# Substitutions in a minibinder against a HicB-like antitoxin

The target was the bacterial HicB-like antitoxin of toxin-antitoxin system domain-containing protein.

Target sequence: MGKTKITNEQKPQFVQGMPLLNIYIIKDNGKYMVKCPELDIVTEMDTAEQALDAILEIIREYSEDYRNREEIFIKSPNRFHHKPYVDKVLECKDKWELCELITVKYGHIYIR

Starting minibinder sequence: GEEELENMIISYVENADKYKSMEEVLKAFAKEYEKFLKKENLSFEEIIRAYMKAADKLAKEIKKDEYKAEVLLDIQAIVRSMWYRIKRR

Backbone model:
């Protein structure tokens, strides 16, 4: 299984809900910058809550566009690898399910 | 407003090969778009609609020109992220 690289069949259980996407939040010059490196999405807002809400909306809108114009996105050298993430995002029926796909990391870590 | 943004996107994509690099066309677009956003009061829905209309009108050209297709996709990223940066004050 995928655990052969990690363990010698010590049977780590499948962890349902393992985060697919990372959201990094960094306070910068009195604003909050957020980045999802898996989809290469960045924005910023005045509060951390606003920044998180914004990037989640952008992720969903990006994923919908990706699917609507998949033939263009899949040919993009910088975007073809986004497809598995996009497909998972679009399986979410609501914001709660989307939040289960993410891990939010807050601090002074700068993510390019 | 909305139609002006649509035309701006079309113009930068159609003229993308006249810039020295992709970075230069994207910098130019971002600078003009920032000025546009500071003067205009468009909703997130309106900027997405403008982008999609531009993409529809460019569809034949970007299917034949991979460089311009990449420029359009990079412009999409700028359109979405910068709107939040500028309009959420």
């Amino acid at each position: 299984m995928g655990k052969t690289k990690i363990t010698n069949e010590q049977k780590p259980q499948f962890v349902q809900g393992m985060p697919l996407l990372n959201i990094y939040i960094i306070k910068d010059n009195g604003k909050y910058m957020v980045k999802c490196p898996e989809l290469d999405i960045v924005t910023e807002m005045d509060t951390a809550e606003q920044a998180l809400d914004a990037i989640l909306e952008i992720i969903r809108e990006y994923s919908e566009d990706y699917r609507n114009r998949e033939e263009i996105f899949i040919k993009s050298p910088n975007r073809f690898h986004h497809k598995p993430y996009v497909d998972k995002v679009l399986e979410c029926k609501d914001k709660w399910e989307l939040c289960e796909l993410i891990t939010v990391k807050y601090g002074h870590i700068y993510i390019r | 407003g909305e139609e002006e943004l649509e035309n701006m996107i079309i113009s930068y994509v159609e003229n993308a090969d006249k810039y020295k690099s992709m970075e230069e066309v994207l910098k130019a677009f971002a600078k003009e778009y920032e000025k546009f956003l500071k003067k205009e009061n468009l909703s997130f829905e309106e900027i997405i609609r403008a982008y999609m209309k531009a993409a529809d009108k460019l569809a034949k050209e970007i299917k034949k020109d991979e460089y311009k297709a990449e420029v359009l996709l990079d412009i999409q990223a700028i359109v979405r992220s910068m709107w939040y940066r500028i309009k959420r004050r």

All structures and effects on binding reported here came from computation, not from measurement.

## Binder helices 3 and 4 and the C terminus

The first variant carried L73I in binder helix 4. The starting design, which served as the reference until a variant outranked it, could not be placed reliably on the target, so L73 had no assignable contacts. The substitution was predicted to be harmful. The variant's placement was also uncertain, leaving the cost of the β-branched side chain unexplained.

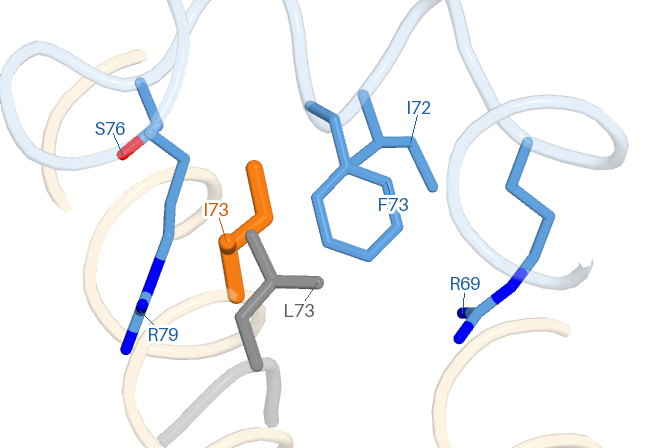
Binder L73I is shown with target R69, I72, F73, S76 and R79, with the old side chain in gray, the new one in orange and target residues in blue. Dashes in these pictures mark polar contacts in a single prediction; the text follows the consensus of the predictions, so the two can differ.

E70N exchanged a helix 4 glutamate, with no known partner, for a shorter, neutral amide. The prediction was that this would be harmful. No dependable binding mode emerged to show whether charge or length mattered.

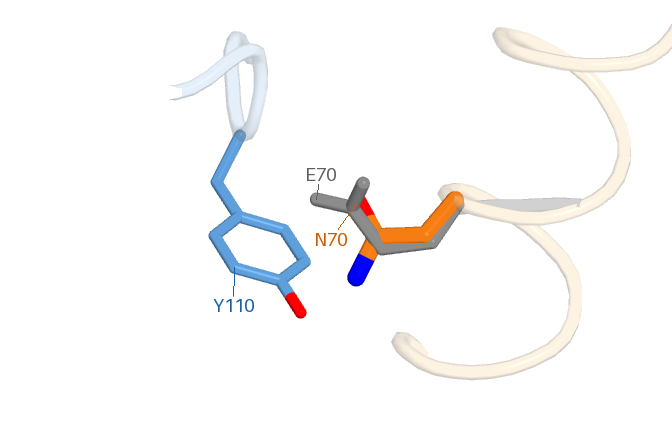
Binder E70N is shown with target Y110, with the old binder laid onto the new pose.

L73Q put a polar amide in place of the leucine, whose contacts were still undefined. It too was predicted to be harmful, and the complex was too uncertain to suggest why.

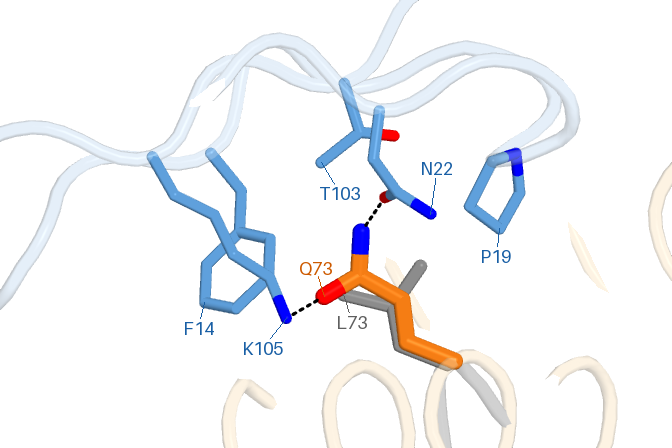
Binder L73Q is shown with target F14, P19, N22, T103 and K105, with the old binder laid onto the new pose.

A69W replaced a small helix 4 alanine, also without defined contacts, with a bulky indole. The computed effect was harmful. The added nonpolar surface did not settle the binder on any site.

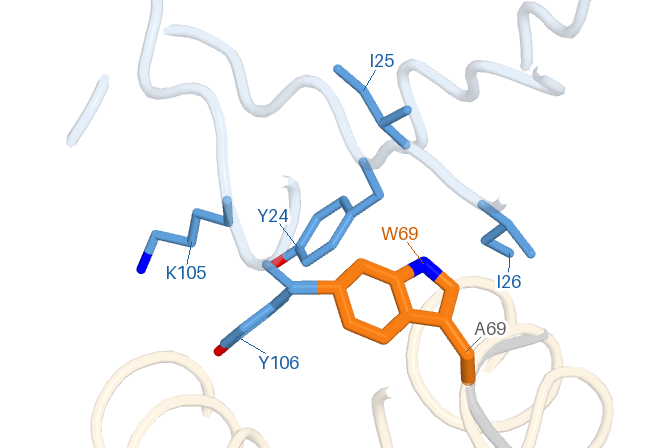
Binder A69W is shown with target Y24, I25, I26, K105 and Y106, with the old binder laid onto the new pose.

R89K kept the positive charge of the binder's last residue, a loop arginine with no established partner. Although conservative, it was predicted to be harmful. No reliable contacts were available to account for this.

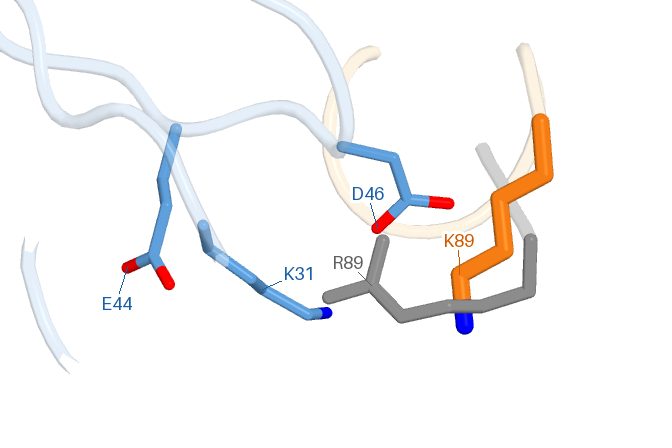
Binder R89K is shown with target K31, E44 and D46.

Y84H introduced a smaller, more polar ring late in helix 4, where the tyrosine's partners were unknown. This variant also came out as harmful in the prediction. Its position on the target was unresolved, so lost aromatic packing was only a possible cause.

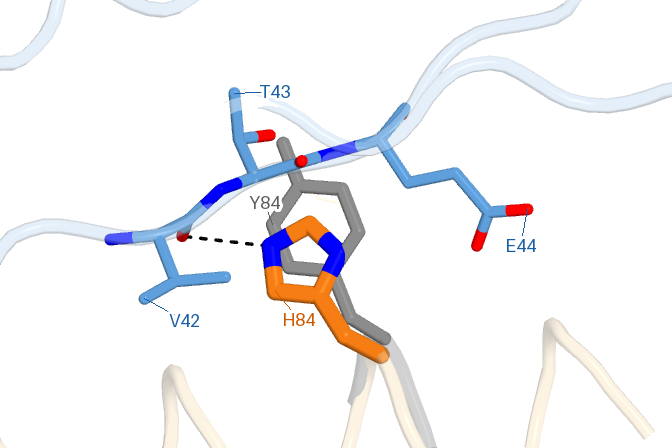
Binder Y84H is shown with target V42, T43 and E44, with the old binder laid onto the new pose.

A59D added a carboxylate to helix 3, at an alanine with no assignable contacts. The substitution was predicted to be helpful, and the variant became the reference. The binder now took up a defined position, in which D59 just grazed target R69. Attraction between the opposite charges may have favored this arrangement, although so light a contact did not fully explain it.

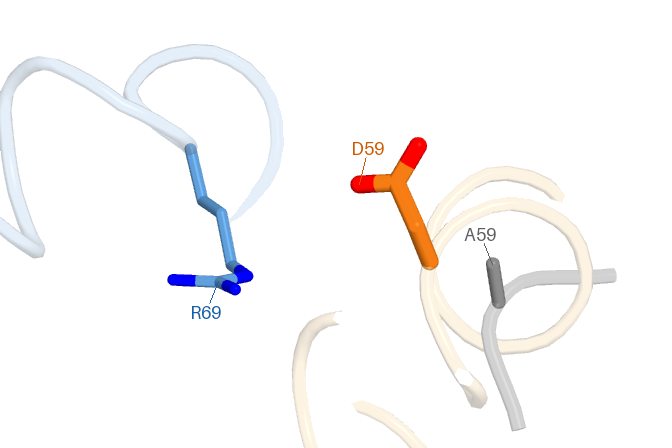
Binder A59D is shown with target R69.

## The surface facing target residues 71 to 79

D74E lengthened a helix 4 aspartate that formed a salt bridge with target R79. Compared with the A59D reference, it was predicted to be harmful. The binder could no longer be placed reliably. Because the charge was unchanged, the salt bridge may have depended on the shorter reach of aspartate.

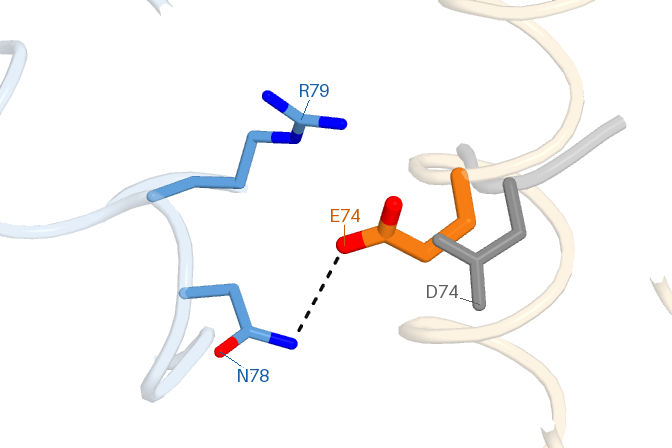
Binder D74E is shown with target N78 and R79.

L73E placed an acid at the helix 4 leucine, which in the reference lay against target I72, F73 and R79. The predicted effect was very harmful, and the defined binding mode disappeared. Burying a carboxylate beside two nonpolar side chains probably cost more than any attraction to target R79 could repay.

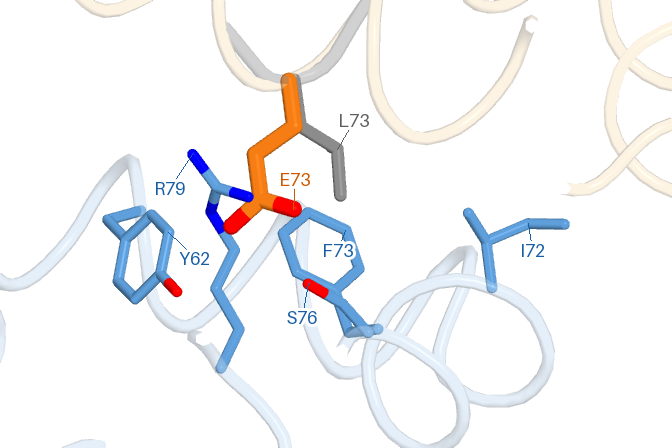
Binder L73E is shown with target Y62, I72, F73, S76 and R79, with the variant laid onto the reference pose.

L73V offered the same three target residues a smaller side chain that was still nonpolar. It was likewise predicted to be strongly harmful, with no trustworthy placement. Valine is shorter than leucine and less suited to helices, so hydrophobicity alone appeared insufficient.

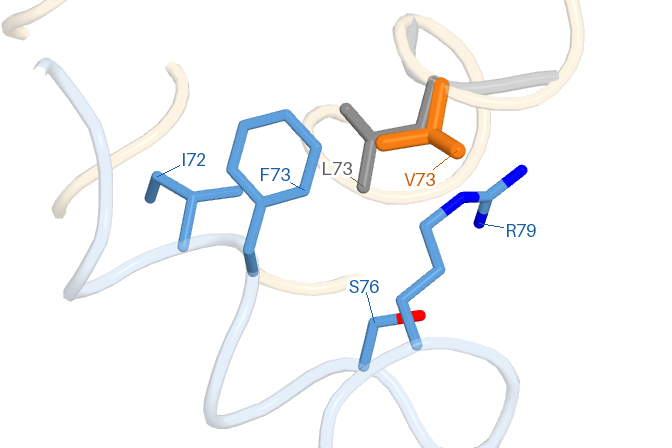
Binder L73V is shown with target I72, F73, S76 and R79, with the variant laid onto the reference pose.

L73F put a larger, aromatic side chain where leucine met target I72, F73 and R79. Again the substitution was computed to be very harmful, and the complex became uncertain. The rigid ring may have fitted poorly, which together with the valine result suggested a preference for leucine's size and shape.

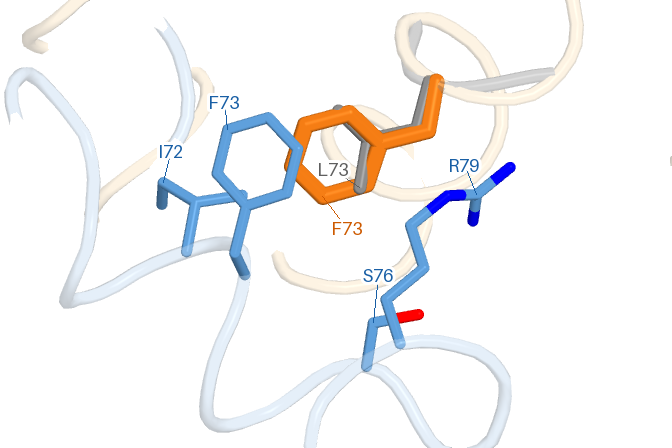
Binder L73F is shown with target I72, F73, S76 and R79, with the variant laid onto the reference pose.

K63L removed the charge from a helix 3 lysine that rested against target E71. This was predicted to be harmful. The variant had no dependable orientation, possibly because leucine could not complement the target's acid as lysine did.

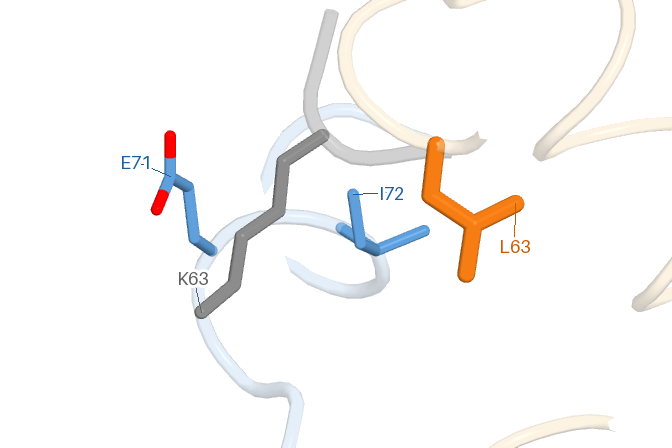
Binder K63L is shown with target E71 and I72, with the variant laid onto the reference pose.

E66Q neutralized a helix 4 glutamate that made no consistent contact with the target. Predicted to be helpful, it joined A59D in the reference. Q66 packed against target K75. Elsewhere, binder E70 came to rest on target S76, binder Q76 hydrogen-bonded to target D65, and binder R80 packed against target E61. Binder E70 lost its hydrogen bond to target N78, and binder R88 its salt bridge to target D46. Removing a negative charge may have eased the approach to an acid-rich site, but the benefit could not be traced to a single contact.

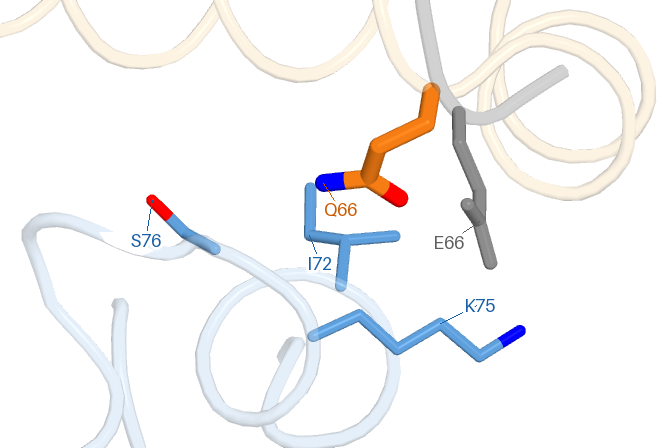
Binder E66Q is shown with target I72, K75 and S76.

## The wider interface, from target M45 to R79

M52R introduced a long, positive side chain in helix 3, where methionine had only brushed target D65, N68 and R69. The substitution was predicted to be very helpful and was carried forward with A59D and E66Q. R52 formed salt bridges with target E61, E64 and D65, and a hydrogen bond to the backbone of E61. Target D65 also gained packing from binder Y51 and a salt bridge from binder R80, while losing its hydrogen bond with binder Q76. Binder A55 and R80 no longer packed against target R69 and E61, respectively. The likely reason for the gain was charge complementarity: these acids cluster on one face of a target helix, where a guanidinium group could engage them together and methionine could not.

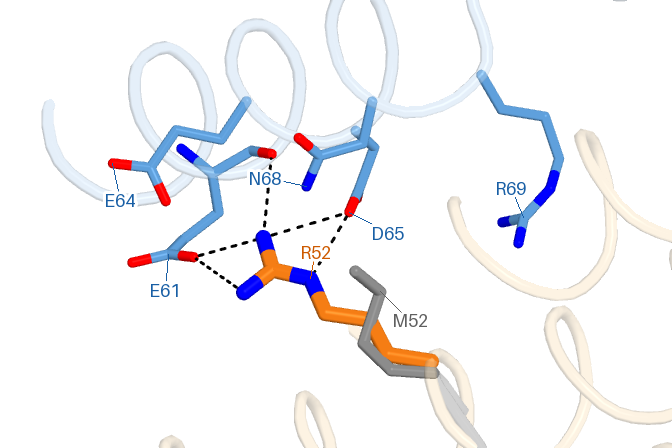
Binder M52R is shown with target E61, E64, D65, N68 and R69.

R88E reversed the charge of an arginine in the binder's terminal loop that lay against target M45. Relative to the new reference, its predicted effect was harmful. E88 sat close to target D46, and repulsion between the acids was a plausible cause. More distant contacts also shifted: binder Y51 lost its hydrogen bond and packing with target D65, and binder D59 lost a salt bridge with target R69. Binder A55 regained contact with R69, and binder R80 gained a backbone hydrogen bond with target T43 and a salt bridge with target E61, apparently without compensating.

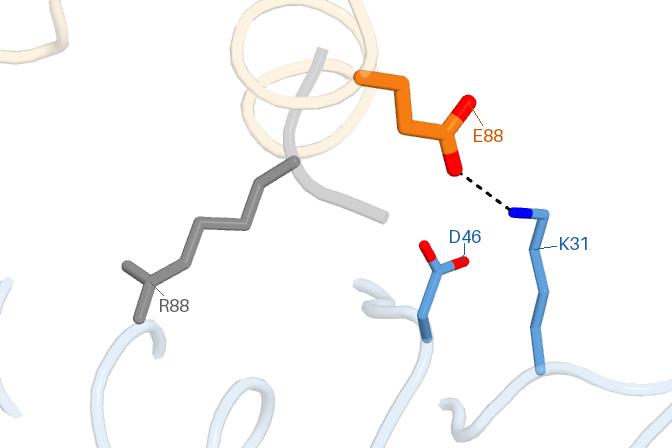
Binder R88E is shown with target K31 and D46, with the old binder laid onto the new pose.

L73A trimmed the leucine that contacted target I72, F73 and R79 down to a methyl group. It was predicted to be strongly harmful. A73 still touched target F73 and R79 but no longer reached I72. Binder Y51 also lost its contacts with target D65, and binder R52 its hydrogen bond to the backbone of target E61. Incomplete packing at this position may therefore have loosened helix 3 as well.

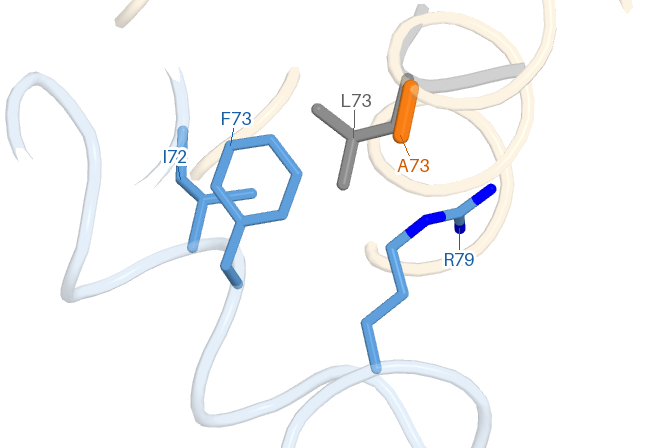
Binder L73A is shown with target I72, F73 and R79.

## The complete interface

The best design combined M52R, A59D and E66Q. It was predicted to bind far better than the starting design, and its interface was modelled with confidence.

Final minibinder sequence: GEEELENMIISYVENADKYKSMEEVLKAFAKEYEKFLKKENLSFEEIIRAYRKAADKLDKEIKKDQYKAEVLLDIQAIVRSMWYRIKRR

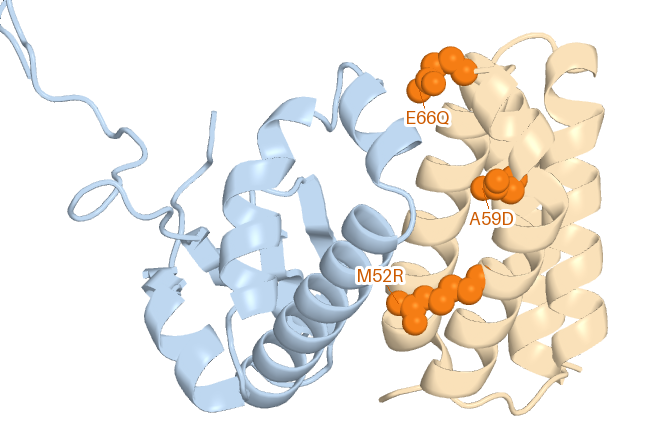
The whole final complex is shown with the target in pale blue, the binder in pale orange and the side chains changed by M52R, A59D and E66Q as orange spheres.

The predictions favored a binder whose helix 3 matched the target's charges. This meant arginine at position 52 for target E61, E64 and D65, aspartate at 59 for target R69, and lysine at 63 for target E71. On helix 4 they favored leucine at 73 against target I72, F73 and R79, since isoleucine, glutamine, glutamate, valine, phenylalanine and alanine all fared worse. Aspartate was preferred to glutamate at 74, opposite target R79, and neutral glutamine to glutamate at 66, beside target K75.

Other positions had weaker support. In the final model, binder A69 packed against target I72, binder E70 bonded with target S76 and R79, and binder Y84 covered target M45, A54 and I58. These contacts were consistent with keeping a small residue, an acid and a large aromatic ring, respectively, but the positions were varied only before the binder had a reliable placement. The same held for binder R89, which was preferred to lysine yet ended up near the like-charged target K31. Binder F44, I48, Y51, D56, R80 and S81 also contacted the target but were never substituted.

Overall, the predictions favored keeping a closely fitted leucine at binder position 73 amid complementary charges. They argued against resizing that leucine or making it polar, placing nonpolar side chains at 52 or 63 opposite target acids, and putting an acid at 88 next to target D46.